Side-chain swaps in a minibinder against a DUF4369 domain-containing protein

Target, a DUF4369 domain-containing protein from the Bacteroidota/Chlorobiota group: MKKLLFVALLTFIGNSLFAQKTVSTNGTEYYSCSQKNGMTSIPGDYKLTVQYDEKELGFNASGGQRMTSFSTVKKTDKYVIGQNVEGNYAFFDITKKQFYYIDYFMKRYLTTGYGSQSAEIKQNTMKIMDILKKGESQKDAIQYLIKQTEYGF

Starting binder: MPTEREERIFEEVFDALDRVHRKEASAGEAIDLSFQHPDVFEDVLEIFSEMKKEGRIDREEVLRRFRERR

Computed backbone of the complex, before any changes:
Amino acid sequence: MKKLLFVALLTFIGNSLFAQKTVSTNGTEYYSCSQKNGMTSIPGDYKLTVQYDEKELGFNASGGQRMTSFSTVKKTDKYVIGQNVEGNYAFFDITKKQFYYIDYFMKRYLTTGYGSQSAEIKQNTMKIMDILKKGESQKDAIQYLIKQTEYGF
Amino acid sequence: MPTEREERIFEEVFDALDRVHRKEASAGEAIDLSFQHPDVFEDVLEIFSEMKKEGRIDREEVLRRFRERR
Repeated sequence: MKKLLFVALLTFIGNSLFAQKTVSTNGTEYYSCSQKNGMTSIPGDYKLTVQYDEKELGFNASGGQRMTSFSTVKKTDKYVIGQNVEGNYAFFDITKKQFYYIDYFMKRYLTTGYGSQSAEIKQNTMKIMDILKKGESQKDAIQYLIKQTEYGF
Repeated sequence: MPTEREERIFEEVFDALDRVHRKEASAGEAIDLSFQHPDVFEDVLEIFSEMKKEGRIDREEVLRRFRERR
């Protein structure tokens, strides 16, 4: 009978871990880097809102209820990786509250960064573009971002 | 030449960037547009930034440069 109780307990714990999370932070500038136009930015305050669970990663910067959504590919305690139907990746660093989008397909090679710590976001957005320009994959850019979650502030 | 839809999107993006520039709105609306219309937004943002460095924001000139890219 202990095995049945243990299975029931694990099921309950698993179900509790699927609750959607909402994270909000203030940003003061967002960065965009593309092969076509290089680095550009919009200085100005915004509220980044991110919602995520095991199925979905959502993003909004205007404060409305509508979220731009991605299918969750991987979720850990430190980050969430999402992917849209075109195969482009979104990355949310949970601890630093930083959101990155990588538009690799259709040869736009556009990377955008949003959230807390604008100088770090600028640096990471530029680094991702450098990785893509060297002919490395979106997955190499994602591994770079995973590594940044290991260097806390 | 841009389509009628692209010119309507141009107007929405320009207005959002102009409001941010004049400090009449947060950046959030412009940022959300960058996901909704990434191709148009990228070009308009670059042109808008160029015109800002030139010391003026002129809708007709931004539109003219946008049409040249299309």

Every structure here, and every gain or loss in binding, was computed rather than measured.

1. The first candidate carried Ile31→Arg and Phe41→Pro, and it looked like a far worse binder than the starting design in the prediction. No reliable bound arrangement emerged. Ile31, on the binder's second helix, had nestled among target Tyr30, Tyr46, Phe59, Ala61 and Tyr114, while Phe41, on the third helix, had leaned on target Tyr30. Arginine would push a charge into that largely aromatic patch, and proline would remove a ring and could distort the helix. Either might have been enough to do the damage.

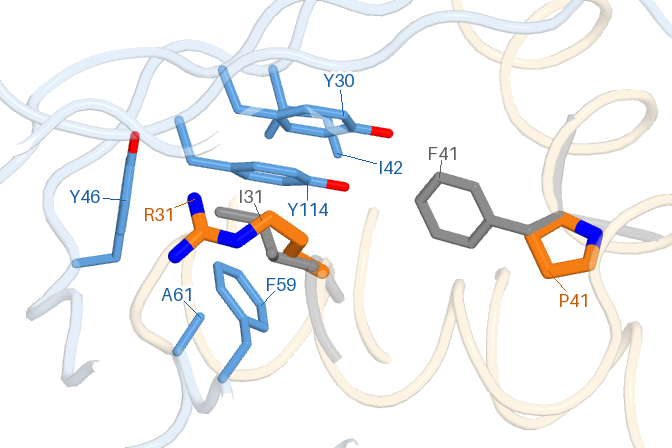
Ile31→Arg and Phe41→Pro laid onto the earlier pose near target Tyr30, Tyr46, Phe59 and Tyr114, with old side chains gray, new ones orange and target residues blue. The close-ups each come from a single predicted structure, whose polar contacts are dashed; the text follows the consensus of the predictions, so the two can differ.

2. With Gln36→Tyr and Arg69→Tyr in the binder, the complex was predicted to be much more stable. Arg69, on the fourth helix, had sat close to the likewise positive target Lys36. Tyr69 instead rested against target Lys36 and Asn37 and hydrogen-bonded to the asparagine. Binder position 36 made no lasting contact before or after. Trading repulsion for a neutral ring that can both pack and hydrogen-bond was the likeliest explanation, though the swaps were not separated. This candidate, with both tyrosines, became the incumbent.

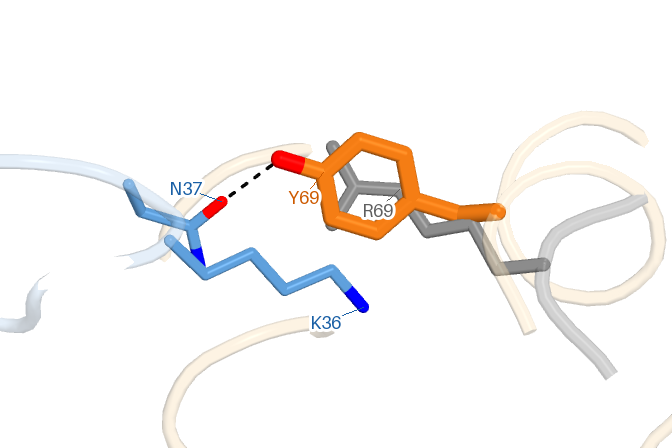
Arg69→Tyr beside target Lys36 and Asn37.

3. For Ser49→Pro with Tyr69→Gln, the computed verdict was a binder likely far looser than the incumbent. Gln69 kept none of the tyrosine's hold on target Lys36 and Asn37, which suggested that a neutral polar side chain was not enough there. Ser49 had only grazed target Ser41, but a proline within the third helix removes a backbone hydrogen-bond donor and may have disturbed the fold. Binder Ser34 also lost its contacts with target Tyr30 and Tyr114. Neither swap was kept.

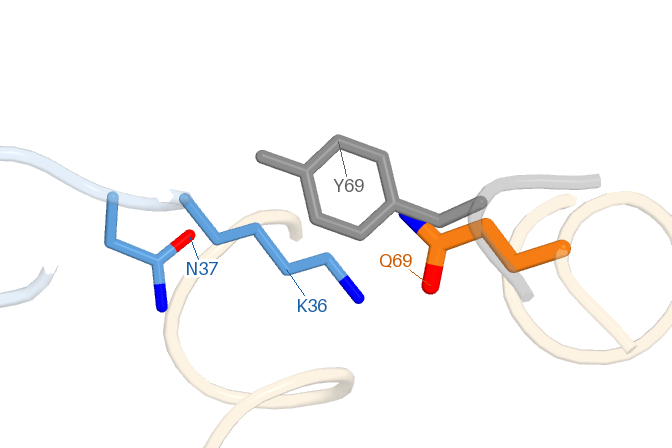
Tyr69→Gln beside target Lys36 and Asn37.

4. The Asp39→Arg candidate outperformed the incumbent in predicted binding. Asp39, early in the third helix, had simply lain against target Arg108. The arginine formed a salt bridge with target Asp103, hydrogen-bonded to the backbone of target Asp103 and Arg108, and lay along target Phe105 and Leu110. It presumably suited the spot because its positive tip could reach the acid while its long stem covered hydrophobic surface. Arg39 was carried forward in the new incumbent.

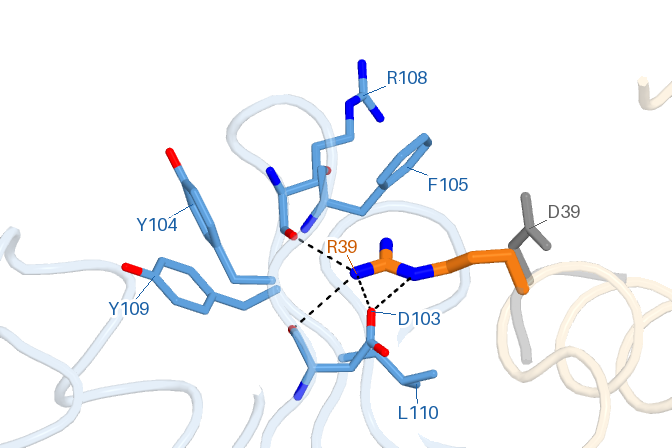
Asp39→Arg with target Asp103, Phe105, Arg108 and Leu110.

5. The Glu29→Arg candidate looked, by computation, like a much worse binder than the incumbent. Both side chains at this second-helix position only brushed target Ser62, so the local contacts did not explain the drop. Elsewhere, binder Ser34 let go of target Tyr30 and Tyr114, and binder Arg39 lost its bond to the backbone of target Asp103, although binder Ala27 and Ile31 gained contacts. The charge reversal may have acted indirectly on how the helix sat. Glu29 stayed.

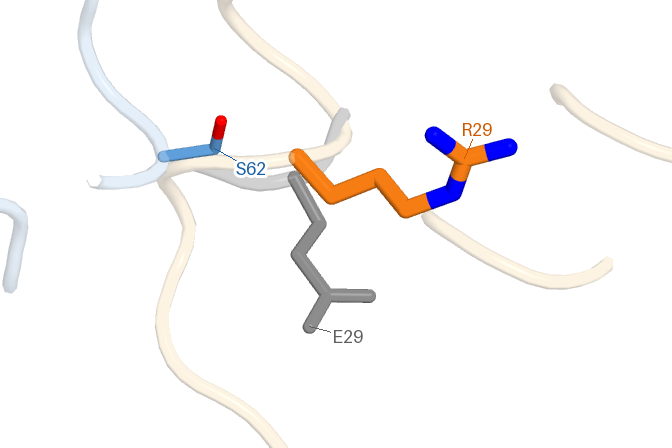
Glu29→Arg near target Ser62.

6. Once the binder took on Asp32→Ile and Asp43→Met, the complex was expected to be far less stable. The prediction found no convincing way to dock it. Asp32, on the second helix, had fitted against target Asn60, Ala61 and Ser62, hydrogen-bonding to the backbone of the latter pair and to the serine side chain. Asp43, on the third helix, had formed a salt bridge with target Lys36 and a hydrogen bond with target Asn37. Hydrophobic side chains could not be expected to replace those bonds. Both aspartates were retained, though which loss mattered more was unresolved.

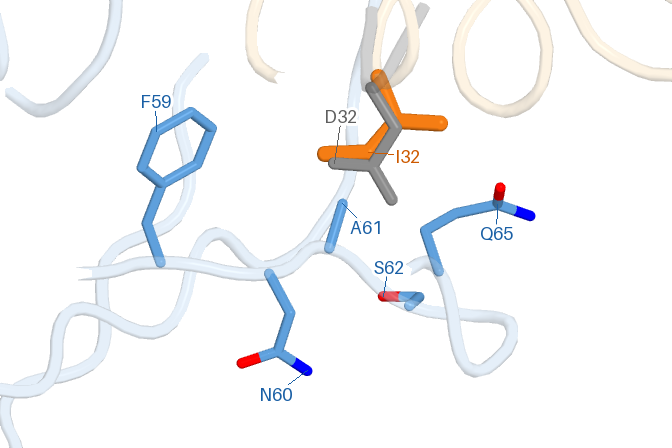
Asp32→Ile beside target Asn60, Ala61 and Ser62.

7. Phe35→Val together with Phe41→Val gave a binder modelled as much looser than the incumbent. Its position on the target could not be assigned with confidence. Phe35, on the second helix, had sat among target Phe59, Thr68, Phe70, Tyr101 and Tyr114, and Phe41 had covered target Tyr30 and Ile42. Valine is hydrophobic too, but probably too short to fill either space, and its branching near the backbone is less comfortable in a helix. The pair was rejected.

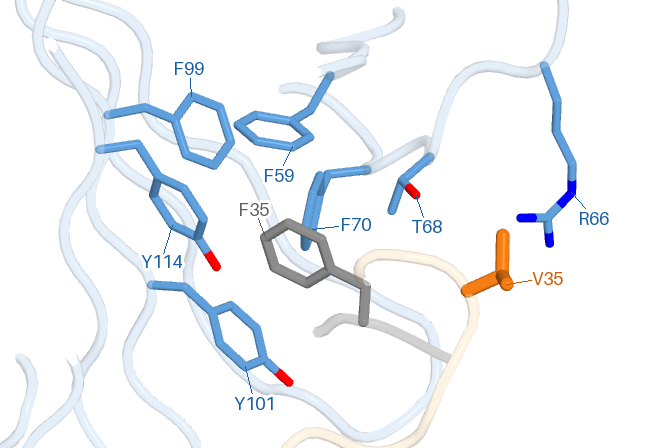
Phe35→Val laid onto the earlier pose among target Phe59, Thr68, Phe70, Tyr101 and Tyr114.

8. The candidate with Asp32→Glu and Glu61→Asp fell far short of the incumbent in predicted binding. Glu32 still touched and hydrogen-bonded to target Ser62, but it lost the bonds to the loop backbone and the fit against target Asn60 and Ala61. Binder Ser34 and Phe35 also shed contacts with the target's aromatic residues. Binder position 61, on the fourth helix, had no lasting contact in either form. Suspicion therefore fell on the extra methylene at position 32, though this pairing could not establish that. The incumbent stood.

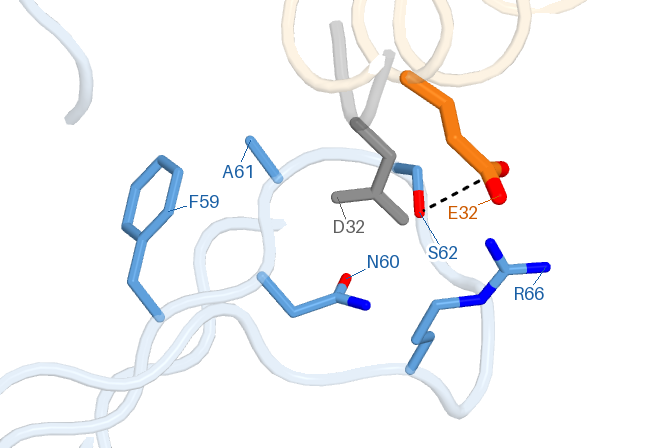
Asp32→Glu beside target Asn60, Ala61 and Ser62.

9. The Ala30→Trp and Asp32→Asn candidate looked like a far poorer binder than the incumbent when modelled. It yielded no dependable complex. Ala30, on the second helix, had only skimmed target Ile42, and there may have been no room for an indole ring. Asparagine matches aspartate in size but drops the charge and turns an acceptor oxygen into a donor group, which could suit the target's Ala61–Ser62 backbone less well. The blame could not be divided, and both swaps were dropped.

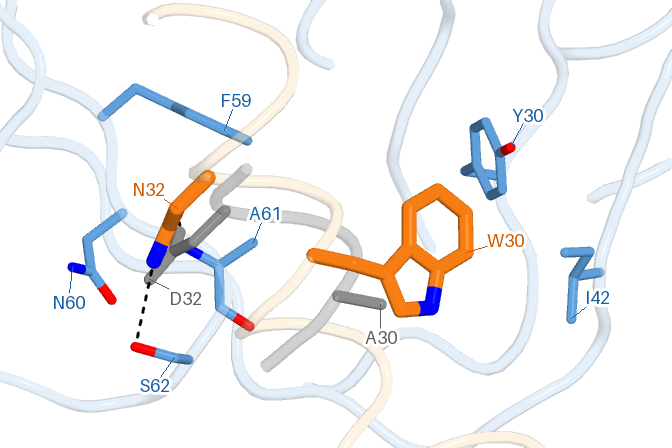
Ala30→Trp and Asp32→Asn near target Ile42, Asn60, Ala61 and Ser62.

10. Given Ile31→Tyr and Asp32→Gly, the binder was predicted to form a much less stable complex. No well-defined binding mode was found. Ile31 had been fitted between target Tyr30, Tyr46, Ala61 and Tyr114, and tyrosine, like the earlier arginine, was perhaps too long and too polar at its tip for that space. Glycine left no side chain to bond with the target loop and would tend to loosen the helix. The incumbent was unchanged.

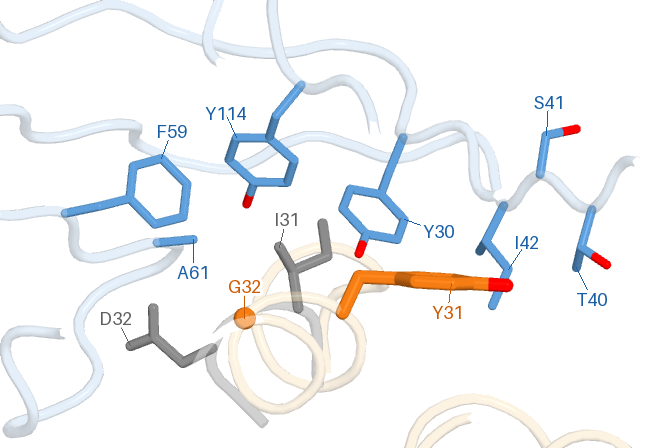
Ile31→Tyr and Asp32→Gly near target Tyr30, Phe59, Ala61 and Tyr114.

11. With Ala27→Pro and Glu42→Asn, the computed result was a binder likely tighter than the incumbent. Glu42, on the third helix, had hydrogen-bonded to target Ser34 and Asn37. The shorter Asn42 kept those partners, added target Ser32 and Thr40, and stayed against target Leu110, plausibly because a compact amide can both donate and accept bonds in this polar cluster. Pro27 touched target Asp45 as well as Gly44, and it sat at the start of the second helix, where proline is usually well tolerated. Binder Pro38 gained contact with target Tyr101, while binder Arg39 gave up its bonds to the target backbone and its contact with target Leu110. The two swaps shared the credit and entered the new incumbent together.

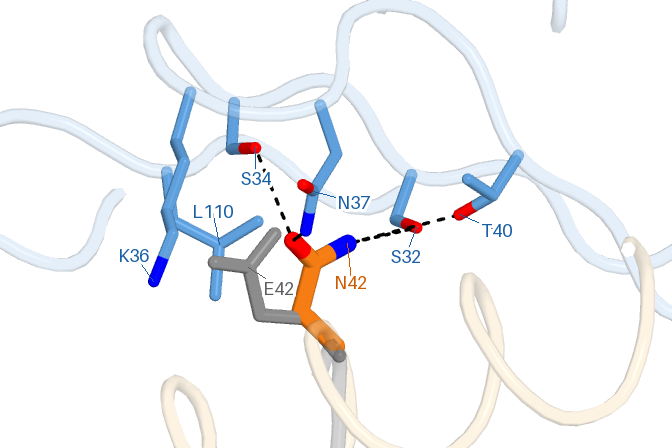
Glu42→Asn among target Ser32, Ser34, Asn37, Thr40 and Leu110.

12. Predicted binding for Pro27→Gly with Asn42→Gln lagged far behind the incumbent's. Gly27 no longer held target Gly44 or Asp45. Gln42 still touched target Leu110, but of its hydrogen-bond partners only target Ser32 remained. The whole binder shifted, and its Ile31 came away from target Tyr30, Ala61 and Tyr114. Glutamine has the same amide as asparagine, so its extra length may have misplaced that group, while glycine may have made the start of the second helix too flexible. Pro27 and Asn42 stayed.

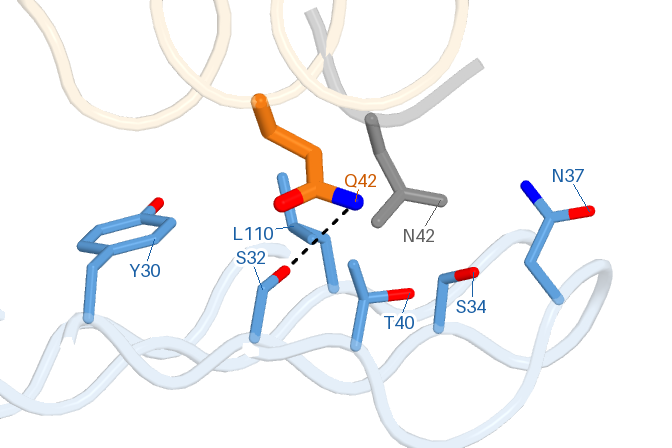
Asn42→Gln among target Ser32, Ser34, Asn37, Thr40 and Leu110.

13. The Gly28→Tyr candidate looked like a far weaker binder than the incumbent in the modelling. It could not be placed reliably on the target. Gly28, on the second helix, had made only glancing contact with target Tyr46, Ala61 and Ser62. Since this swap came alone, the simplest inference was that the helix passed too close to the target there to admit the new side chain. The glycine was kept.

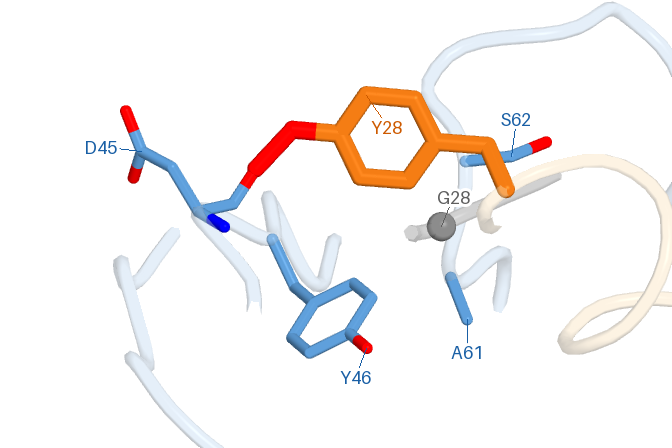
Gly28→Tyr near target Asp45, Tyr46, Ala61 and Ser62.

14. With Val20→Trp and Tyr36→Gln, the complex was computed to be much less stable. Val20, on the first helix, had made no lasting contact, whereas Trp20 lay against target Ile42 and Pro43 and hydrogen-bonded to the proline's backbone. However, binder Leu17 and Ile31 both lost their contact with target Ile42, so the large ring may have displaced better packing. Gln36, a return to the starting residue, only brushed target Arg66 and Thr68. Tyr36 could have been helping indirectly, so the cause remained open. Neither swap was adopted.

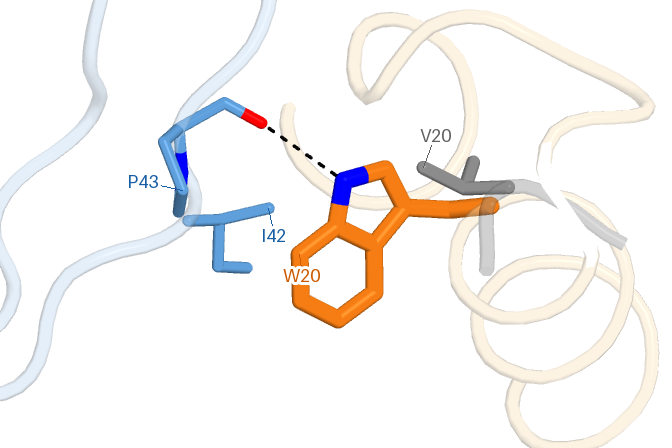
Val20→Trp beside target Ile42 and Pro43.

15. Asp32→Glu on its own gave a binder predicted to be far looser than the incumbent. This time Glu32 reached the backbone of target Ala61 and Ser62, but lost the bond to the serine side chain and the packing against the alanine. Binder Leu17, Pro38 and Asn42 also lost their respective contacts with target Ile42, Tyr101 and Asn37. In both candidates that carried it, glutamate reproduced only part of aspartate's bonding, which suggested that the right charge also needed the right reach. Asp32 remained.

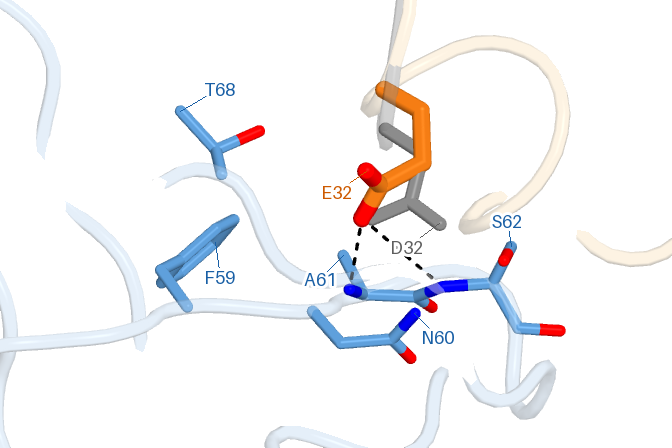
Asp32→Glu next to target Asn60, Ala61 and Ser62.

16. The Gly28→Ser and Asn42→Tyr candidate badly underperformed the incumbent in predicted binding. No credible docked structure was obtained. Tyrosine was probably too bulky for the cluster of target Ser32, Ser34, Asn37 and Thr40, where asparagine had bonded more fully than the longer glutamate or glutamine. Even serine may have crowded target Tyr46, Ala61 and Ser62, though it was never tried alone. Both swaps were discarded.

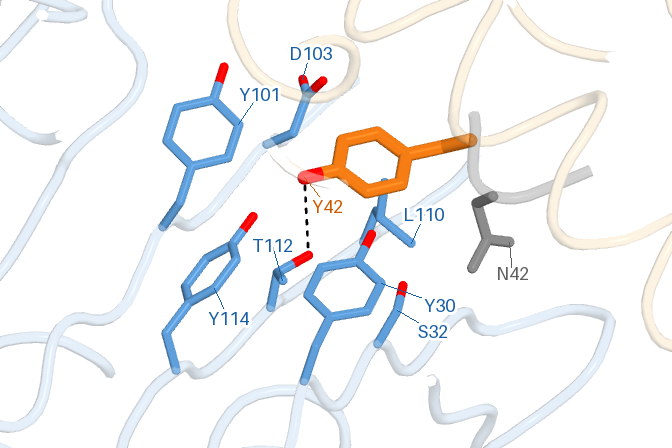
Asn42→Tyr near target Ser32, Tyr101, Asp103 and Leu110.

The best design overall was candidate 11, which differed from the start by Ala27→Pro, Gln36→Tyr, Asp39→Arg, Glu42→Asn and Arg69→Tyr. It was predicted to bind far better than the starting design, with a confidently modelled interface.

Its sequence: MPTEREERIFEEVFDALDRVHRKEASPGEAIDLSFYHPRVFNDVLEIFSEMKKEGRIDREEVLRRFREYR

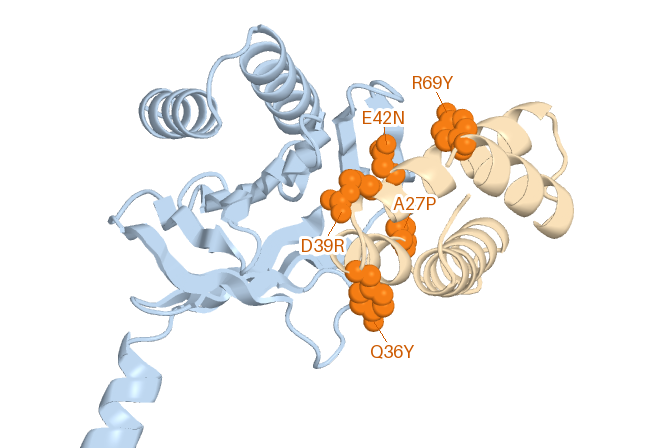
The whole final complex, with the target pale blue, the binder pale orange and the side chains that differ from the start as orange spheres.

For this target, the predictions favored a hydrophobic center carried by the binder's second and third helices. That meant a compact aliphatic Ile31 and aromatic Phe35 and Phe41 against the target's tyrosine- and phenylalanine-rich strands, with binder Leu17 and Leu45 covering target Ile42. Binder Gly28 kept the close approach clear, Pro27 met target Gly44 and Asp45, and Ser34 bonded to target Tyr114.

Around that center, they favored polar side chains of the right length: a short acid at binder position 32 for the target's Ala61–Ser62 loop, and a short amide at 42 for target Ser32, Ser34, Asn37 and Thr40. Binder Arg39 paired with target Asp103, while binder Asp43 and Tyr69 suited target Lys36 and Asn37. Single swaps directly supported Gly28, Glu29, Asp32 and Arg39, whereas the other preferences rested on paired swaps or contacts alone.

The predictions argued against bulk at binder position 28, arginine at 29 and even a slightly longer acid at 32. With less certainty, they also disfavored longer side chains at binder positions 31 and 42, tryptophan at 20 or 30, shrinking the central phenylalanines, proline at 41 or 49, and a positive charge next to target Lys36.